Interface mutations in a nanobody designed against a bacterial polyketide cyclase

The starting design is a 116-residue nanobody modelled against a largely hydrophobic patch on a bacterial polyketide cyclase.

Target sequence: MMQFEEQIVIAAPPEKVFALYENVTAWSSWDPDVKTSSIEGSFSSGASGSLQPSSGPKAKIKFTEVMPNRSFTVETKLPLCVMRFEHELTLLPSGTNAKHRVTFQGLLSSFFGRVIGSQIRKGLPNTLQGLKRAAEHQS

Starting design: QLQLVESGGGLVQAGGSLRLSCTASGSVAVAGWFRQGPGKEREFVAVIFWASGITYYVDSVKGRFTISRDNAKNTLYLQMNSLKSEDTAVYYCAAATSIFGEFDYWGKGTRVTVSS

Predicted starting complex, target first:
């Protein structure tokens, strides 16, 4: 199993940050690594969707865990590997700590972690900066 | 619909060599070989990323098996050297049309029997 994790402090309540996660079709507005994104139905565990990264092919995604205003996880299946994007919000006196974690699990996890994981790892801080900017300056 | 057709299976003595082929009817992003021995579950053998040529093998075949592809013939290969009786299995070619997809396309398999 390989994983990469980053976090950022956001001067906004968790509910305001989570609203940005819930608006799946607008993820490209704050996440520079997303070209398009969609969800079928409600933002809930078991929902299916799609995501096209700004560099790479479109992928099917599945929402495997959703805890409102606290966390959610999206999975993408790769050949003999599952890539998970975990998002955790923790309440702080000054706002919210947002933690994003990418994990690779399965027979080829070390392989996919090497082949594509370094590029995803480089993007995590930019994604979090985009989230912070959107949550703090929502017009 | 991507179709995969294996060939090259047969009977071979332990220590011998055999080369499997798999011809794909369309574009492939990731391709690999799996095998299923008698009374066993299907297991991963080798994979190749089509564009880059990067490969990965299960530990039990490293140094003995080589996966490769010929882009012009749209064909995947498995060179199997130093064959052992435990390599006896039906070998399946499998492919994904995207690196963000599962192995959704499978051949019907080709039997390899290694005798002592």
């Amino acid at each position: 199993m390989m994983q990469f994790e980053e976090q950022i402090v956001i001067a906004a309540p968790p509910e305001k940050v989570f609203a940005l996660y819930e608006n799946v079709t607008a993820w490209s507005s704050w996440d520079p690594d997303v070209k398009t994104s969609s969800i079928e139905g409600s933002f809930s565990s078991g929902a299916s969707g799609s995501l096209q990264p700004s560099s790479g092919p479109k992928a099917k995604i599945k929402f495997t865990e959703v805890m409102p205003n606290r966390s959610f996880t999206v999975e993408t299946k790769l050949p003999l590997c599952v890539m998970r994007f975990e998002h955790e919000l923790t309440l702080l006196p000054s706002g919210t700590n947002a933690k994003h974690r990418v994990t690779f699990q399965g027979l080829l996890s070390s392989f996919f972690g090497r082949v594509i994981g370094s590029q995803i790892r480089k993007g995590l801080p930019n994604t979090l900066q985009g989230l912070k900017r959107a949550a703090e300056h929502q017009s | 619909q991507l179709q995969l057709v294996e060939s090259g299976g047969g009977l071979v003595q332990a220590g011998g060599s055999l080369r499997l082929s798999c011809t794909a009817s369309g574009s492939v992003a990731v391709a690999g070989w799996f095998r299923q021995g008698p009374g066993k579950e299907r297991e991963f053998v080798a994979v190749i990323f089509w564009a880059s040529g990067i490969t990965y093998y299960v530990d039990s075949v490293k140094g003995r098996f080589t996966i490769s592809r010929d882009n012009a013939k749209n064909t995947l290969y498995l060179q199997m050297n130093s064959l052992k009786s435990e390599d006896t299995a039906v070998y399946y070619c499998a492919a994904a049309t995207s690196i963000f997809g599962e192995f959704d396309y499978w051949g019907k398999g080709t039997r390899v029997t290694v005798s002592s």

Residues are numbered sequentially along each chain, not by an antibody scheme. Binder Val47, Phe49, Ile54 and Tyr56 cover target Leu108 and the helical residues Phe111 and Phe112. Binder Val30, Phe34, Phe44 and Phe103 surround the target's Pro79–Leu80 loop, while Phe100 and Glu102, in the binder's CDR3 loop, reach the adjoining strands. All structures and binding changes are computed predictions, with no laboratory measurement. Each step mutates the best design so far, called the template.

Step 1 introduces Val30→Lys + Gly101→Asp. Binder Val30 rests on target Pro79, and Gly101 grazes target Lys77, Leu78 and Pro79. The resulting complex is predicted to be much looser than the template's. No reliable pose emerges; charges may be poorly tolerated beside this nonpolar loop, but neither mutation can be singled out.

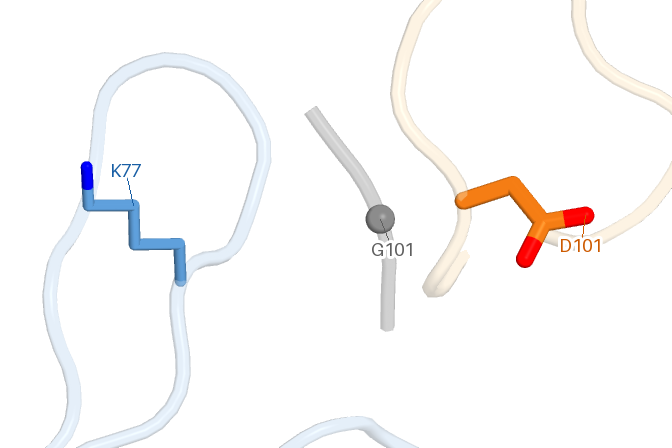
Gly101→Asp near target Lys77, with the old side chain gray, the new one orange and the target residue blue. Each close-up shows one of several predicted models, with close polar atoms joined by dashes; a bond that most other predictions lack is treated as absent in the text.

Step 2 makes Ala51→Ser at a position with no persistent target contact. The predicted effect on binding is about neutral, and the template is retained. Serine likewise makes no lasting contact.

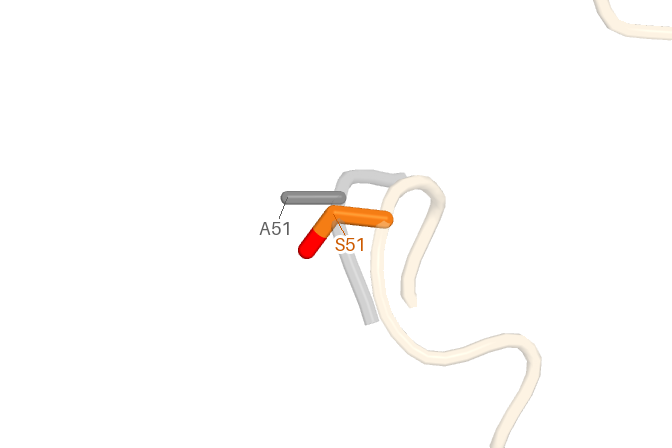
Ala51→Ser, with no target residue near enough to draw.

Step 3, Phe103→Gly, removes a ring that lies against target Pro79 and Leu80. For binding, the mutation is predicted to be harmful. The variant cannot be placed with confidence, plausibly because glycine both removes hydrophobic cover and makes CDR3 more flexible.

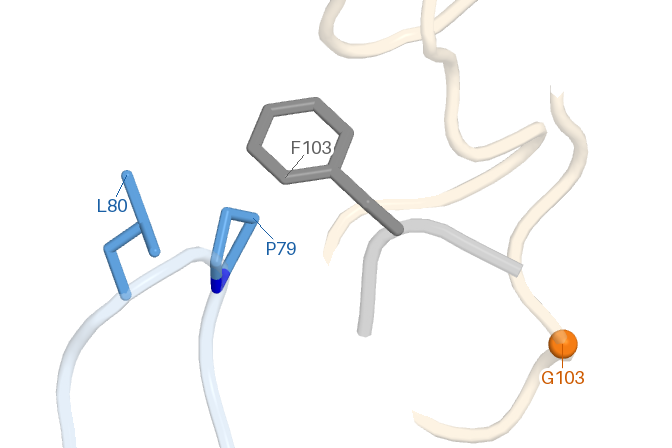
Phe103→Gly, overlaid on the template's pose, beside target Pro79 and Leu80.

Step 4, Glu102→Arg, replaces the salt-bridge partner of target Lys77. In predicted binding, the variant far outperforms the template and takes its place. The arginine puts a positive charge near that lysine, so local charge pairing does not explain the gain. Elsewhere, binder Val47 picks up target Phe111, and binder Phe49 and Ile54 reach target Val115, while binder Phe44 and Phe49 release target Leu80 and Phe112, respectively. The nanobody may be settling more favorably against the helix.

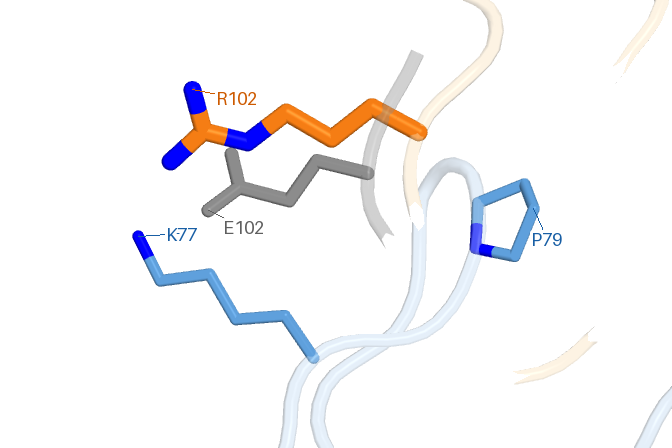
Glu102→Arg beside target Lys77 and Pro79.

Step 5 applies Asp104→Ala to the Arg102 template, where the aspartate has no consistent target contact. The mutation severely compromises predicted affinity. No dependable pose results, and direct contacts offer no explanation; the aspartate may help shape CDR3 from within the binder.

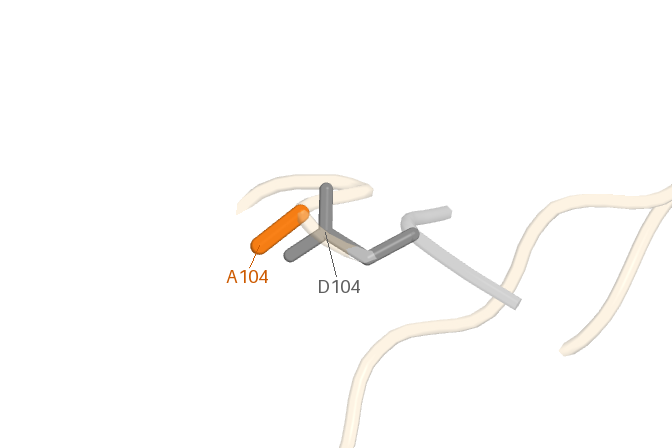
Asp104→Ala, with no target residue within drawing range.

Step 6 combines Val47→Ile + Thr55→Gly. Binder Val47 touches target Leu108 and Phe111, and binder Thr55 forms a backbone hydrogen bond to target Arg114. This complex is expected to be far looser than the template's. Of those contacts, only position 47's with target Leu108 survives; binder Ile54 also loses target Val115, and binder Ile99 loses target Phe112. Added bulk, a more flexible strand or both could be responsible.

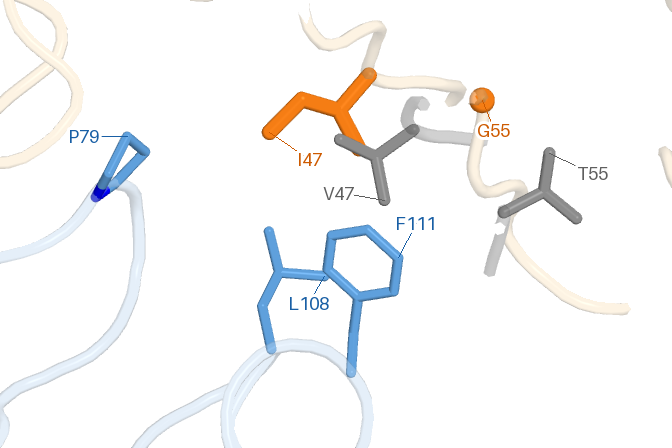
Val47→Ile + Thr55→Gly with target Pro79, Leu108 and Phe111.

Step 7, Gly101→Ser, adds a side chain where the binder skims target Lys77, Leu78 and Pro79. The computed effect on binding is strongly negative. Serine keeps those light contacts, but binder Ile99 leaves target Pro57 and Phe112, the latter now meeting binder Phe49. The loop may need a backbone geometry or close fit that glycine allows best.

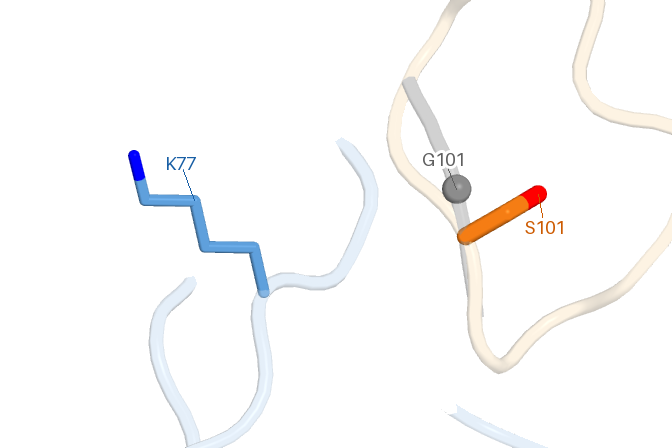
Gly101→Ser beside target Lys77.

Step 8 pairs Ile99→Trp + Phe103→Leu. The isoleucine contacts target Pro57 and Phe112, and the phenylalanine covers target Pro79 and Leu80. For predicted binding, the pair is very harmful. The pose becomes uncertain even though both replacements are hydrophobic, which suggests that shape matters at one or both sites.

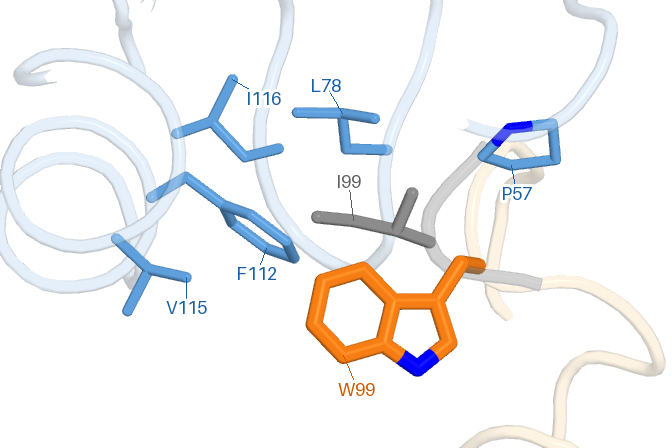
Ile99→Trp among target Pro57, Leu78, Phe112, Val115 and Ile116.

Step 9, Val47→Phe, enlarges the side chain facing target Leu108 and Phe111. The variant's modelled binding falls far short of the template's. The ring keeps both partners, and binder Phe44 and Phe49 regain target Leu80 and Phe112, respectively. However, binder Phe49 and Ile54 lose target Val115, and binder Ile99 loses target Phe112. The extra bulk probably shifts the binder's seating on the helix.

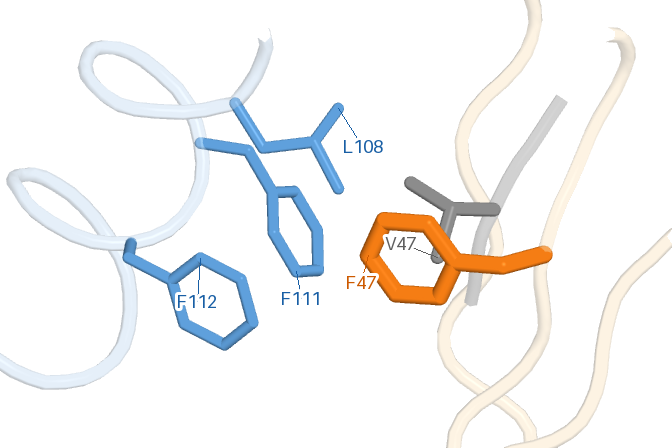
Val47→Phe with target Leu108, Phe111 and Phe112.

Step 10, Phe100→Trp, alters the ring nestled among target Pro53, Pro57, Ala59 and Leu78. The mutation sharply reduces predicted affinity. No trustworthy pose is found, and the larger indole may not fit this pocket.

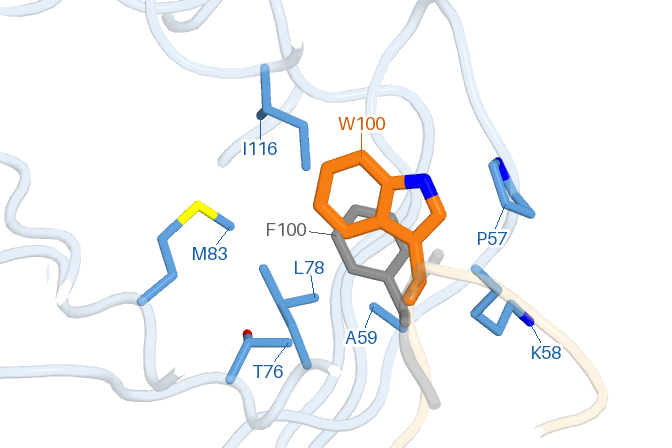
Phe100→Trp among target residues including Pro57, Ala59, Thr76, Leu78 and Met83.

Step 11 revisits Ala51→Ser, now alongside binder Arg102; the alanine still has no stable target contact. The complex is predicted to be tighter than the template's, and Ser51 is carried forward. The serine makes no steady contact either, although binder Val30 gains target Phe111. Given the neutral result in step 2, the benefit appears indirect and dependent on the surrounding sequence.

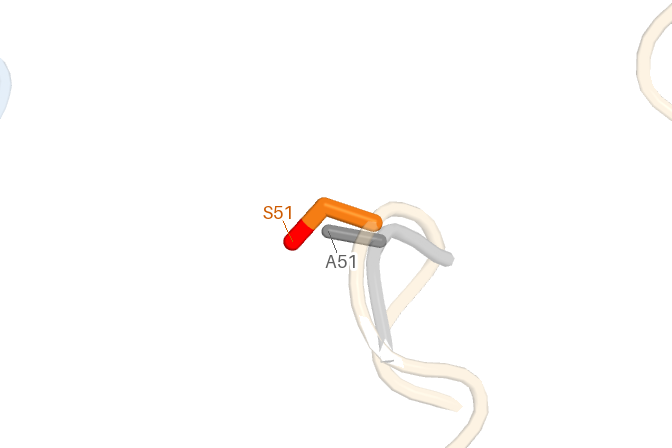
Ala51→Ser, with no target residue close enough to show.

Step 12 introduces Phe100→Tyr + Gly101→Ser. In the new template, the phenylalanine contacts target Pro53, Pro57, Ala59, Thr76 and Leu78, and the glycine shares a backbone-to-backbone hydrogen bond with target Lys77. The predicted effect on binding is strongly negative. Tyrosine meets only target Pro57 and Ile116, serine lacks the hydrogen bond, and contacts rearrange around binder Val30, Phe44 and Phe49. The tyrosine hydroxyl may suit the pocket poorly, but Gly101→Ser was damaging alone and could account for the loss.

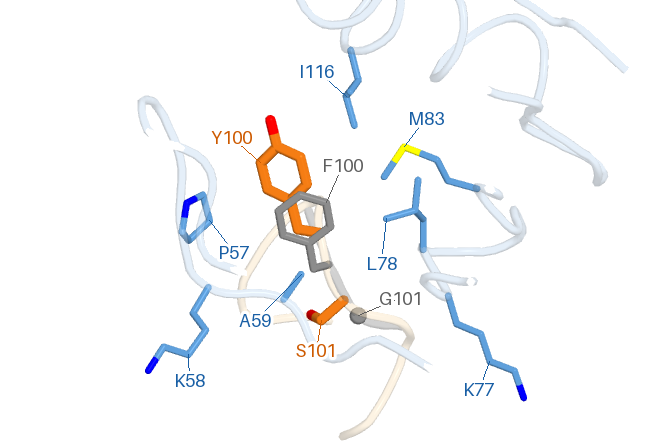
Phe100→Tyr + Gly101→Ser with target residues including Pro57, Ala59, Lys77, Leu78 and Ile116.

Step 13 repeats Asp104→Ala on the template bearing Ser51, where the aspartate still lacks a regular target partner. For binding, the mutation is again predicted to be very harmful. The pose is once more unresolved, consistent with a structural role inside the nanobody.

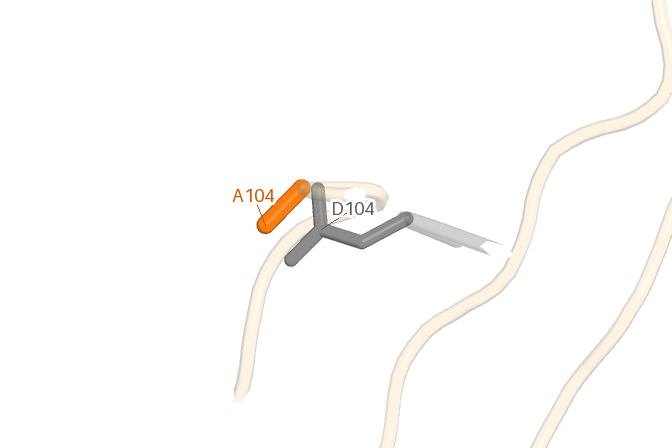
Asp104→Ala, with no target residue near enough to appear.

Step 14 makes Ile99→Trp alone, replacing the side chain that bridges target Pro57 and Phe112. In computed binding, the variant greatly underperforms the template. It has no reliable placement, possibly because tryptophan crowds the space between loop and helix. This mutation could therefore explain step 8, leaving the effect of Phe103→Leu unknown.

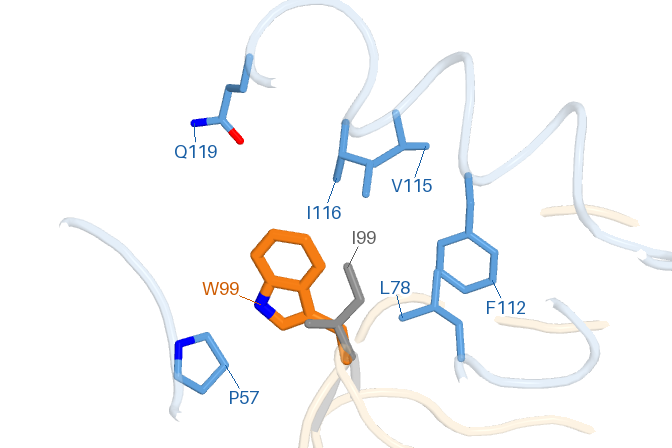
Ile99→Trp with target Pro57, Leu78, Phe112, Val115, Ile116 and Gln119.

Step 15 combines Phe49→Leu + Ile54→Gln. Both original residues touch target Phe111 and Val115, and the isoleucine also meets target Arg114. The pair boosts predicted affinity, and the variant becomes the template. Each new side chain contacts only target Val115; binder Val30 trades target Phe111 for Pro79, and binder Phe100 loses target Thr76. These contacts do not readily explain the gain. A smaller residue at 49 or a polar one at 54 may sit more comfortably along the helix, but their contributions are not separated.

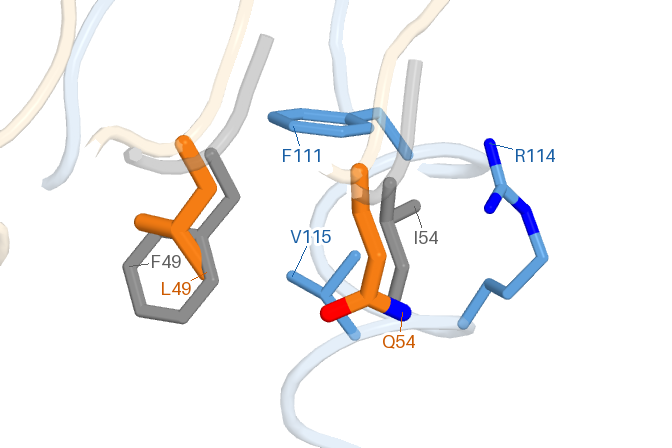
Phe49→Leu + Ile54→Gln beside target Phe111, Arg114 and Val115.

The best design overall carries Phe49→Leu + Ala51→Ser + Ile54→Gln + Glu102→Arg. It has a confidently modelled interface and is predicted to bind far better than the starting design.

Final design: QLQLVESGGGLVQAGGSLRLSCTASGSVAVAGWFRQGPGKEREFVAVILWSSGQTYYVDSVKGRFTISRDNAKNTLYLQMNSLKSEDTAVYYCAAATSIFGRFDYWGKGTRVTVSS

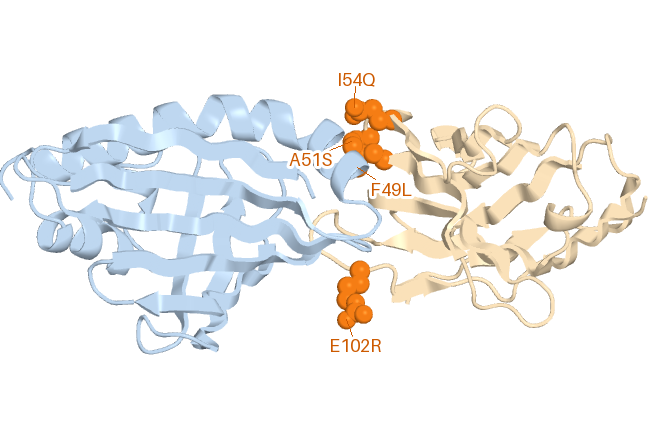
The final complex, with the target pale blue, the binder pale orange and side chains that differ from the start as orange spheres.

The predictions favor a binder that covers this patch with closely fitted hydrophobic side chains. In CDR3, that means isoleucine at 99 against target Pro57 and Phe112, phenylalanine at 100 among target Pro53, Pro57, Ala59 and Leu78, glycine at 101 bonded to the backbone of target Lys77, and phenylalanine at 103 over target Pro79 and Leu80. Arginine is strongly preferred to glutamate at 102, despite the nearby target lysine. Binder Val30, Phe34 and Phe44 complete the nonpolar cover.

Along the helix, the predictions favor a compact valine at binder position 47, with leucine at 49 and glutamine at 54 together on target Val115. The best model also retains hydrogen bonds from binder Thr55 and Tyr56 to target Arg114 and Ser110, respectively. Away from direct contact, binder Asp104 is worth keeping, and Ser51 helps once Arg102 is present. The changes to avoid are larger aromatics at 47, 99 or 100, a side chain at 101 and glycine at 103.